The target was a DUF982 domain-containing protein from Mesorhizobium.

Target sequence: MNATTFSSPVFVKDGNCIVREIVSIDGAIDFLEQWPESRRDLIHETALKACYDAHDGYRPVSVVRKAFISFAKRACILEDPTSVVPWIAPSKSGSGTVGV

Starting binder, a nanobody numbered sequentially along its chain: QVQLVESGGGLVQAGGSLRLSCAASGRTSILKAMGWFRQAQGKEREFVATIDLGNGDRYYTNSVKGRFTISRDDATNTVYLQMNSLKPEDTAIYYCAASEEPPSESLFLNLDKWYWGQGTQVTVSS

Co-folded model of the target and the binder:
């Protein structure tokens, strides 16, 4: 079990039909290291460096979580954890749920 | 040398909830993934959810995200699938599965890489 757990999980698309719940620095590293090299950019490198720094004790876990979210948003894979509920709430007014 | 025993299946009304459990025994220290697949009548066995036993990340097929939650007992011998907001299309035989490989999309498609339980029937009626 990983001692460096995020304050709350980050949900990302992982392939065509899979959602992955990233719960820790180790999970974030695993995800970022499997990311295709041809699609790696500055935001990917920043997130991965933040993960390594925190793994070594040089950076807060909360900073890593934010960096990973920024990567996921840029890559268009970030999932809103509450968006998994509404097949019936497609309107932006009804659910009151906001993804980050 | 890995044995998986499921429980918790049954009949439930649409919108209801059900909790499956799976106890693993034998050489469980070699396992890197545990989770659930399902097989509806006339269909191929499909991935539902798994947990990475190393880093704790959880994986879900898109159709169950937000409705199903996989969890693990801290003792690492038992995983659970909490199924909420059940729909008739969730009706299937649910199989506990465990693998010596960590979760990945390719692993979810390679059924030969998993140890299997006997399956438990989940039926969702309207």
């Amino acid at each position: 079990m990983n001692a460096t757990t995020f304050s709350s999980p980050v949900f990302v698309k992982d392939g065509n039909c899979i959602v992955r719940e990233i719960v820790s620095i180790d999970g974030a590293i695993d995800f970022l290291e499997q990311w295709p090299e041809s699609r790696r950019d500055l935001i990917h490198e920043t997130a991965l460096k933040a993960c390594y720094d925190a793994h070594d004790g040089y950076r807060p876990v909360s900073v890593v979580r934010k960096a990973f979210i920024s990567f996921a948003k840029r890559a268009c894979i970030l999932e809103d954890p509450t968006s998994v509920v509404p097949w019936i709430a497609p309107s932006k007014s009804g659910s009151g749920t906001v993804g980050v | 040398q890995v044995q998986l025993v499921e429980s918790g299946g049954g009949l439930v009304q649409a919108g209801g909830s059900l909790r499956l459990s799976c106890a693993a025994s034998g050489r469980t220290s070699i396992l890197k993934a545990m989770g659930w697949f399902r097989q509806a009548q006339g269909k191929e066995r499909e991935f539902v959810a798994t947990i990475d036993l190393g880093n704790g990340d959880r994986y879900y097929t898109n159709s169950v995200k937000g409705r199903f939650t996989i969890s693990r007992d801290d003792a690492t011998n038992t995983v659970y699938l909490q199924m909420n907001s059940l729909k008739p299309e969730d009706t299937a035989i649910y199989y506990c599965a465990a693998s010596e490989e960590p979760p990945s999309e390719s692993l979810f498609l390679n059924l030969d890489k998993w140890y299997w339980g006997q399956g438990t029937q989940v039926t969702v009626s309207s």

All structures and outcomes described here came from computer predictions, and none was measured in an experiment.

## Step 1: D57H+Y59E

The first step, D57H+Y59E, changed two residues in the binder's CDR2 loop. D57 had formed a salt bridge with the target's R20 and rested against I22, while Y59 lay against the target's I18 and R20 and hydrogen-bonded to the latter.

The variant ranked far lower than the starting design, which remained the baseline. It could not be placed reliably on the target. Removing both partners of R20, one charged and one aromatic, was a plausible cause, although their separate effects were unknown.

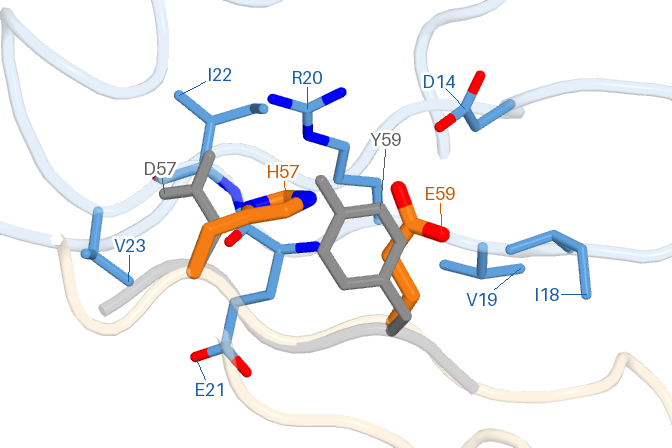
D57H+Y59E is laid onto the earlier design's pose near target I18, R20 and I22, with old side chains gray, new ones orange and target residues blue. Here and below, any dashes link polar atoms that lie close in one sampled model; the discussion ignores those that don't recur across predictions.

## Step 2: E100D+E105R

Both substitutions in E100D+E105R fell in the binder's CDR3. E100 had no persistent contact with the target, and E105 hydrogen-bonded to the backbone of the target's N16.

Predicted binding was stronger, and the pair entered the baseline. D100 stayed out of steady contact, but R105 lay against the target's D14 and G15 and formed a salt bridge with D14. Exchanging a negative charge for a positive one beside an acidic loop probably explained the gain, though E105R was not tested alone.

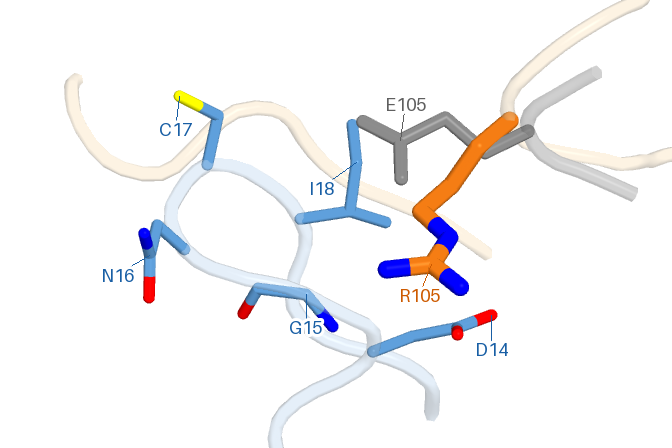
Binder substitution E105R is shown beside target D14, G15 and N16.

## Step 3: N55L

N55L altered the CDR2 residue facing a target helix. The asparagine had touched the target's D26 and G27, hydrogen-bonded to D30 and made a backbone hydrogen bond with S24.

The modelled interaction got much stronger, and L55 was carried forward. Leucine rested against D26 and D30 without either hydrogen bond. Even acidic residues offer nonpolar carbon atoms, and leucine may have covered these well. The asparagine's bonds may also have been worth little, since water competes for polar groups at a protein surface.

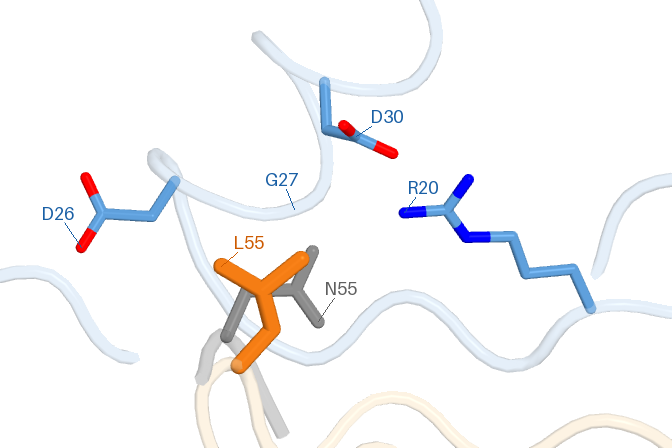
Binder substitution N55L is shown with target D26, G27 and D30.

## Step 4: L55K+R105T+F108Y

L55K+R105T+F108Y touched three parts of the interface. In the baseline, L55 met the target's D26 and D30, R105 paired with its D14, and F108 in CDR3 leaned on its I18.

This design was predicted to bind far more weakly and was discarded. No dependable complex emerged. Lysine might have seemed a match for the acidic helix, but the variant also gave up the arginine that paired with D14 and added a hydroxyl to the ring beside I18, so no single cause could be identified.

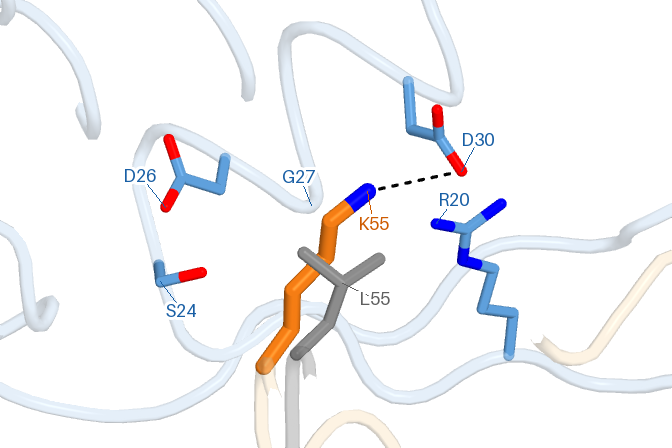
Binder substitution L55K is shown near target D26, G27 and D30.

## Step 5: D57M+R105L

D57M+R105L replaced two charged binder residues with hydrophobic ones. D57 paired with the target's R20, touched E21 and I22, and hydrogen-bonded to the backbone of V23. R105 held the salt bridge to the target's D14.

The result ranked far below the baseline, and its position on the target was uncertain. Neither methionine nor leucine can form a salt bridge, and the loss of both ion pairs probably outweighed any added nonpolar contact.

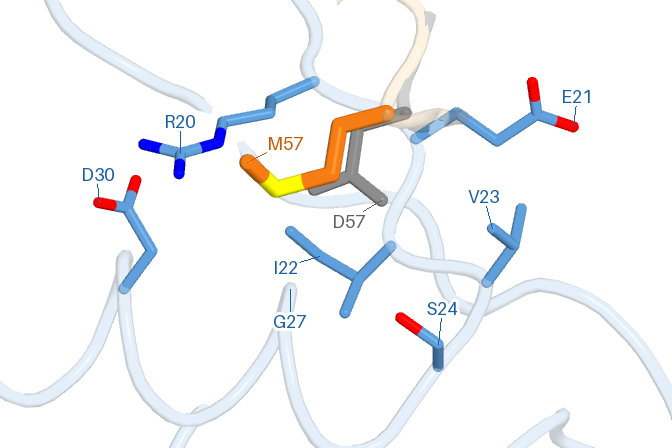
Binder substitution D57M is shown among target R20, E21, I22 and V23.

## Step 6: L55T+D57W

In L55T+D57W, a smaller residue replaced the leucine against the target's D26 and D30, and a much larger one replaced the aspartate bonded to its R20 and V23.

Predicted binding was much weaker, so the baseline stood. The prediction settled on no trustworthy arrangement. Tryptophan lacked the charge to pair with R20 and may have been too bulky, while threonine offered the helix less nonpolar surface.

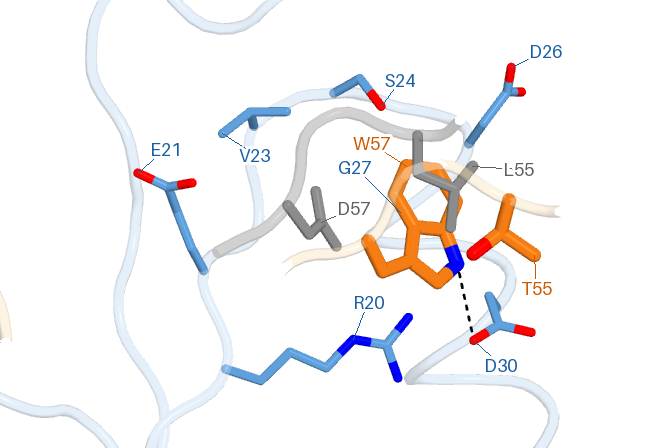
Binder substitutions L55T+D57W are shown near target R20, V23, D26 and D30.

## Step 7: D57E

D57E lengthened the binder's acidic side chain by one methylene group. The aspartate had linked the target's R20 to the backbone of V23 while touching E21 and I22.

The variant ranked lower and was not kept. Glutamate nevertheless preserved all those interactions and added contact with V23, and the binder's R58 gained a backbone hydrogen bond to the target's E21. These contacts did not explain the decline. The longer, more flexible side chain may have paid a greater price to hold the same position.

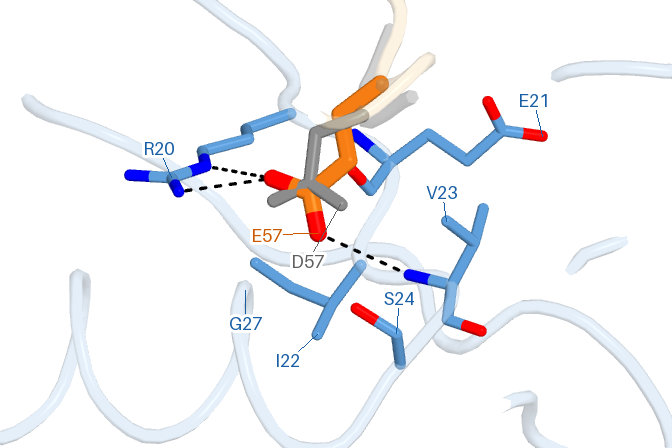
Binder substitution D57E is shown with target R20, I22 and V23.

## Step 8: D57Q

D57Q put a neutral amide in place of the binder carboxylate that engaged the target's R20 and V23 backbone.

The modelled interaction got much weaker, and D57 stayed. Glutamine still touched the target's E21 and I22 but made neither the salt bridge nor the bond to V23. New contacts from the binder's R58 to target E21, and from binder Y60 to target V84, did not compensate. Because glutamine is about the size of glutamate, its larger loss pointed to the importance of charge.

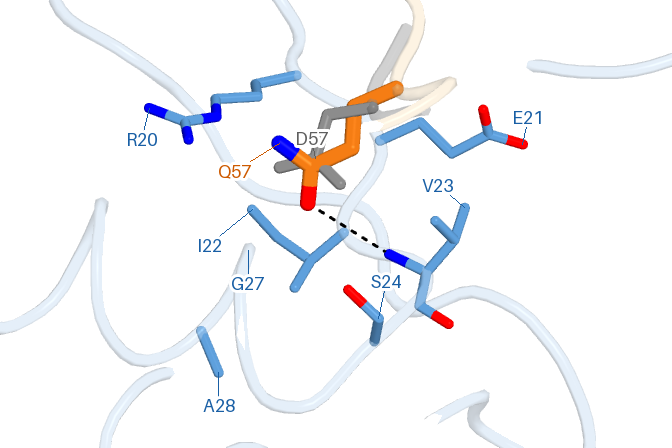
Binder substitution D57Q is shown beside target R20, E21, I22 and V23.

## Step 9: S29F+G56R+L109K

S29F+G56R+L109K made one substitution in each CDR. The binder's S29 and L109 had no lasting target contacts, and G56 only grazed the target's V23.

This combination was predicted to bind more tightly and became the baseline. F29 and K109 made no steady contact either, and R56 merely brushed the target's T5 and V23. Elsewhere, the binder's framework residue N62 gained a hydrogen bond to the backbone of target N16. Such sparse changes left the gain largely unexplained, and it could not be assigned to any one substitution.

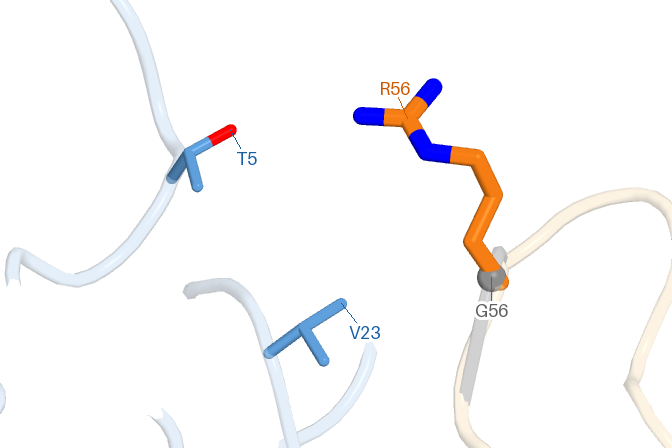
Binder substitution G56R is shown near target T5 and V23.

## Step 10: D57N

D57N kept the size of the binder's aspartate while neutralizing it. As before, D57 had bonded to the target's R20 and V23 backbone and touched E21 and I22.

The design ranked far lower and was set aside. N57 lay against R20 and I22, but the salt bridge and the V23 hydrogen bond were gone, and the binder's L55 lost a contact it had been making with target G27. With shape nearly unchanged, this was the clearest evidence that position 57 needed a carboxylate.

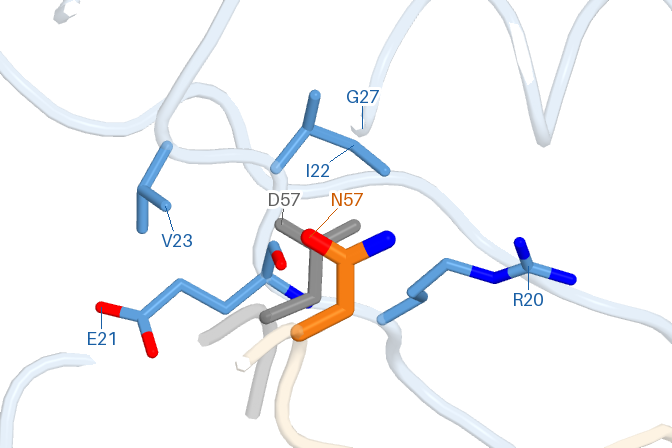
Binder substitution D57N is shown with target R20, I22, V23 and G27.

## Step 11: L55G+Y59D+R105K

L55G+Y59D+R105K shortened three binder side chains. L55 had covered the target's D26, G27 and D30, Y59 had lain over its I18 and R20, and R105 had paired with its D14.

The baseline was retained, as predicted binding was far weaker. No reliable binding geometry was found. Lysine preserved the positive charge at 105, so losing the leucine side chain and the tyrosine ring seemed the likelier cause.

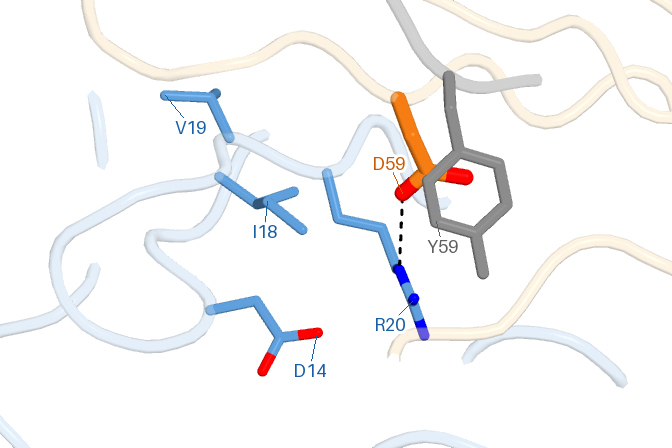
Binder substitution Y59D is shown near target I18 and R20.

## Step 12: L55H+R58S+Y59F

L55H+R58S+Y59F lay entirely within CDR2. The binder's L55 met the target helix, R58 touched target E21 and shared a backbone hydrogen bond with it, and Y59 contacted target I18 and R20.

The variant was predicted to bind more weakly and went no further. H55 reached the same helix residues, and S58 kept the bond to E21, which required no particular side chain. F59 still covered I18 and R20 but could not hydrogen-bond to the arginine. That missing hydroxyl or the more polar residue at 55 might have contributed.

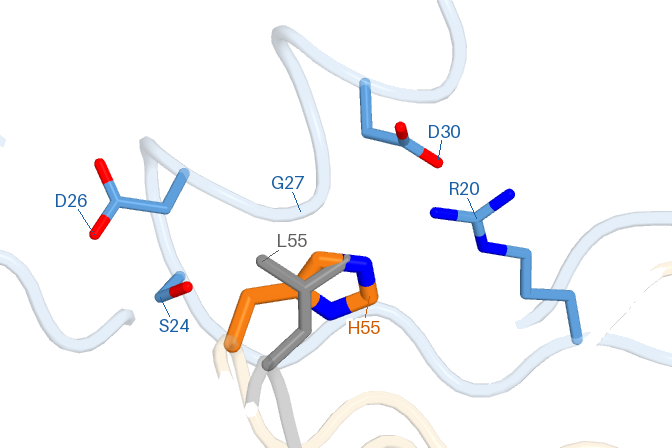
Binder substitution L55H is shown against target D26, G27 and D30.

## Step 13: R105F+F108W

R105F+F108W placed new aromatic rings in CDR3, where R105 had engaged the target's D14 and G15 and F108 had touched its I18.

It ranked lower, leaving the baseline unchanged. W108 maintained contact with I18, whereas F105 touched only G15. The lost salt bridge to D14 was the most evident explanation, although a cost from the larger ring at 108 could not be excluded.

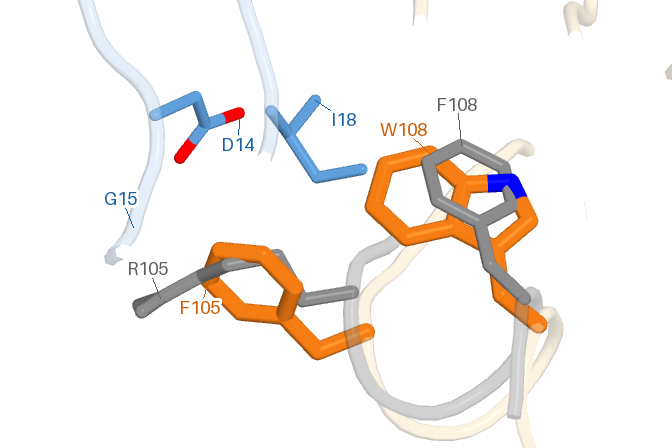
Binder substitutions R105F+F108W are shown with target D14, G15 and I18.

## Step 14: D57N+R58F

D57N+R58F changed neighbouring binder residues: the aspartate paired with target R20 and the arginine lying along target E21.

The modelled interaction got far weaker, with no credible placement of the binder, and both substitutions were dropped. D57N alone had already caused a large loss, so little could be learned about phenylalanine at 58.

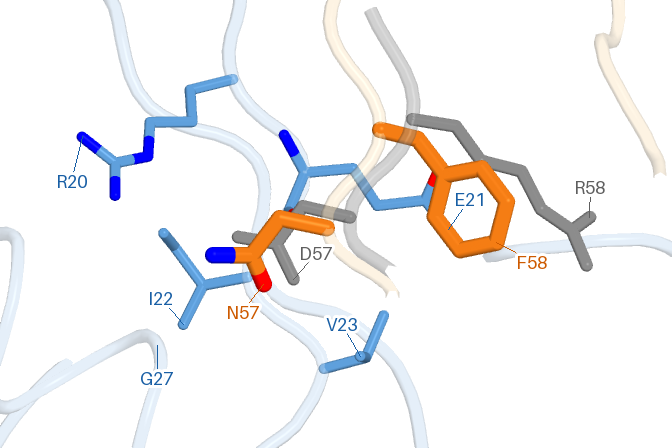
Binder substitutions D57N+R58F are shown near target R20, E21 and I22.

## Step 15: R58K+Y59W

R58K+Y59W kept one binder residue basic and the other aromatic. R58 had a backbone hydrogen bond with the target's E21, and Y59 covered its I18 and R20, hydrogen-bonding to R20.

Predicted binding was essentially unchanged, and the baseline was kept. K58 preserved the backbone bond and added a salt bridge to E21. W59 still covered I18 and R20, but hydrogen-bonded to the target's D14 instead. Conserving the character of both side chains apparently sufficed, though opposing effects could have cancelled.

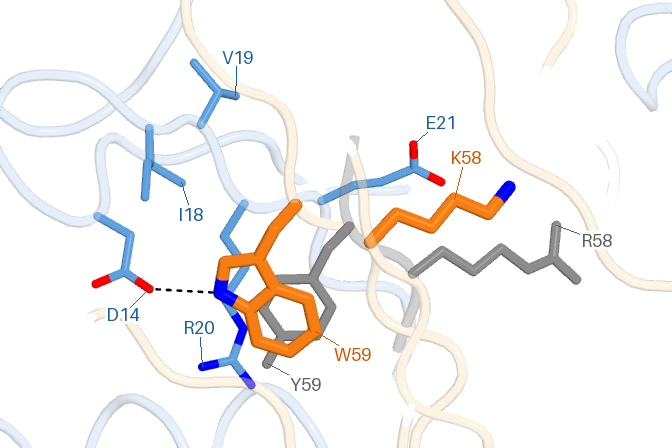
Binder substitutions R58K+Y59W are shown with target D14, I18, R20 and E21.

## Step 16: R56Y+R105P

R56Y+R105P removed two binder arginines. R56 had only skimmed the target's T5 and V23, while R105 touched its G15 and formed the salt bridge with D14.

The pair ranked lower and was not adopted. Y56 made only glancing contact with the target's M1 and V23, and P105 touched D14 without an ion pair. The decline again fitted a preference for positive charge at 105, though proline might also have reshaped the loop.

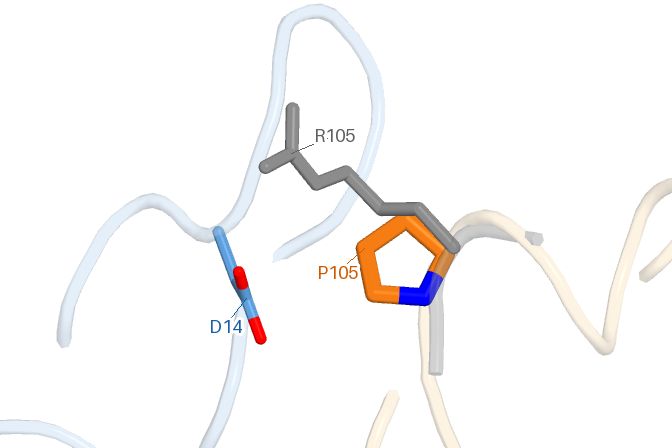
Binder substitution R105P is shown beside target D14, with the old binder laid onto the new pose.

## Step 17: D57Y+F108Y

D57Y+F108Y introduced tyrosine at two binder positions, replacing the aspartate bonded to the target's R20 and V23 and the phenylalanine against its I18.

This variant was predicted to bind much more weakly and was rejected. Its docking was too uncertain to define contacts. Loss of the carboxylate at 57 could have been enough, leaving the effect of F108Y unresolved.

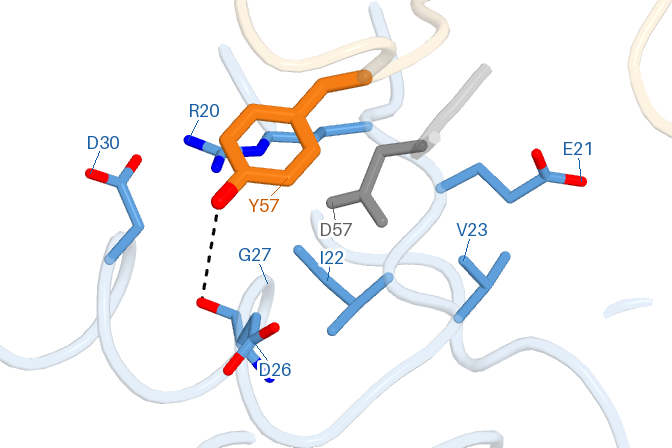
Binder substitution D57Y is shown near target R20, I22 and V23.

## Step 18: D57T+R58Q+F108E

D57T+R58Q+F108E altered the binder residues that contacted the target's R20, E21 and I18, respectively.

The design ranked far below the baseline and yielded no dependable model of the complex. Threonine could not supply the ion pair with R20, and glutamate put a charge where a ring had met the nonpolar I18. Either could have been costly.

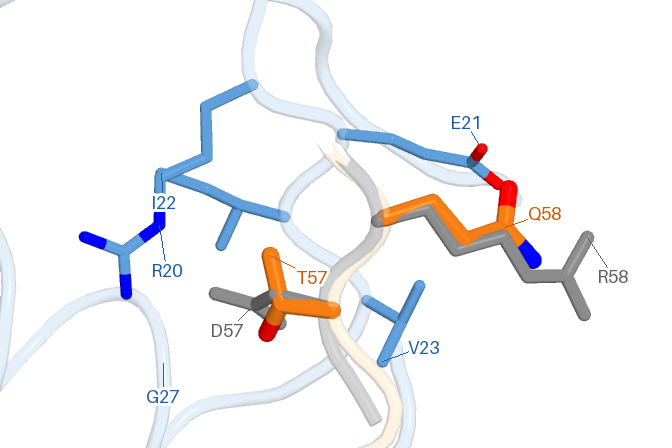
Binder substitutions D57T+R58Q are laid onto the earlier design's pose near target R20, E21 and I22.

## The resulting design and the target's preferences

The best design was the baseline set in step 9, carrying S29F+N55L+G56R+E100D+E105R+L109K. It ranked far higher than the starting nanobody, and its interface was predicted with confidence.

Its sequence: QVQLVESGGGLVQAGGSLRLSCAASGRTFILKAMGWFRQAQGKEREFVATIDLGLRDRYYTNSVKGRFTISRDDATNTVYLQMNSLKPEDTAIYYCAASDEPPSRSLFKNLDKWYWGQGTQVTVSS

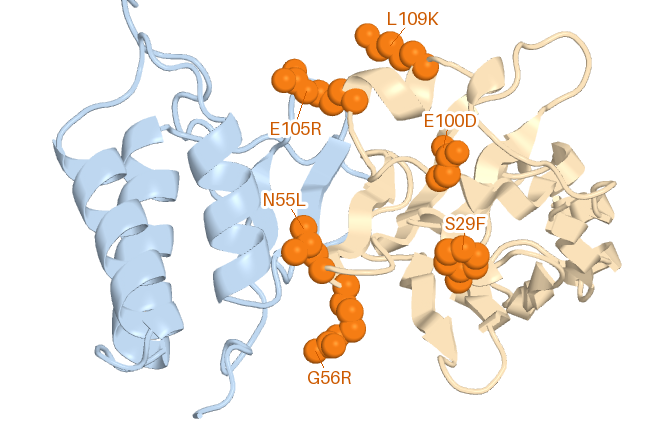
The whole final complex is shown with the target pale blue, the binder pale orange and the side chains that differ from the start as orange spheres.

The predictions favored a binder that ran along the target's strand, with backbone hydrogen bonds from binder R58, Y60 and N62 to target E21, V19 and C17. On the flanks, the binder's F47 and F108 met target I18, and its K65 paired with target E79. Of these residues, only R58 and F108 were varied.

The clearest preference was for aspartate at binder position 57, engaging the target's R20 and V23 backbone. Glutamate ranked lower, and every variant without an acid there ranked far lower. At 55, the predictions favored leucine against the helix at target D26, G27 and D30. Evidence from combined substitutions also supported arginine at 105 facing target D14, and an aromatic residue at 59 over target I18 and R20, perhaps best with a hydrogen-bond donor. Position 58 appeared more accommodating, and no variant improved on phenylalanine at 108.

The changes to avoid, according to these predictions, were neutralizing or lengthening D57 and, less certainly, removing the positive charge at 105 or trading the side chains at 55, 59 and 108 for small or charged ones.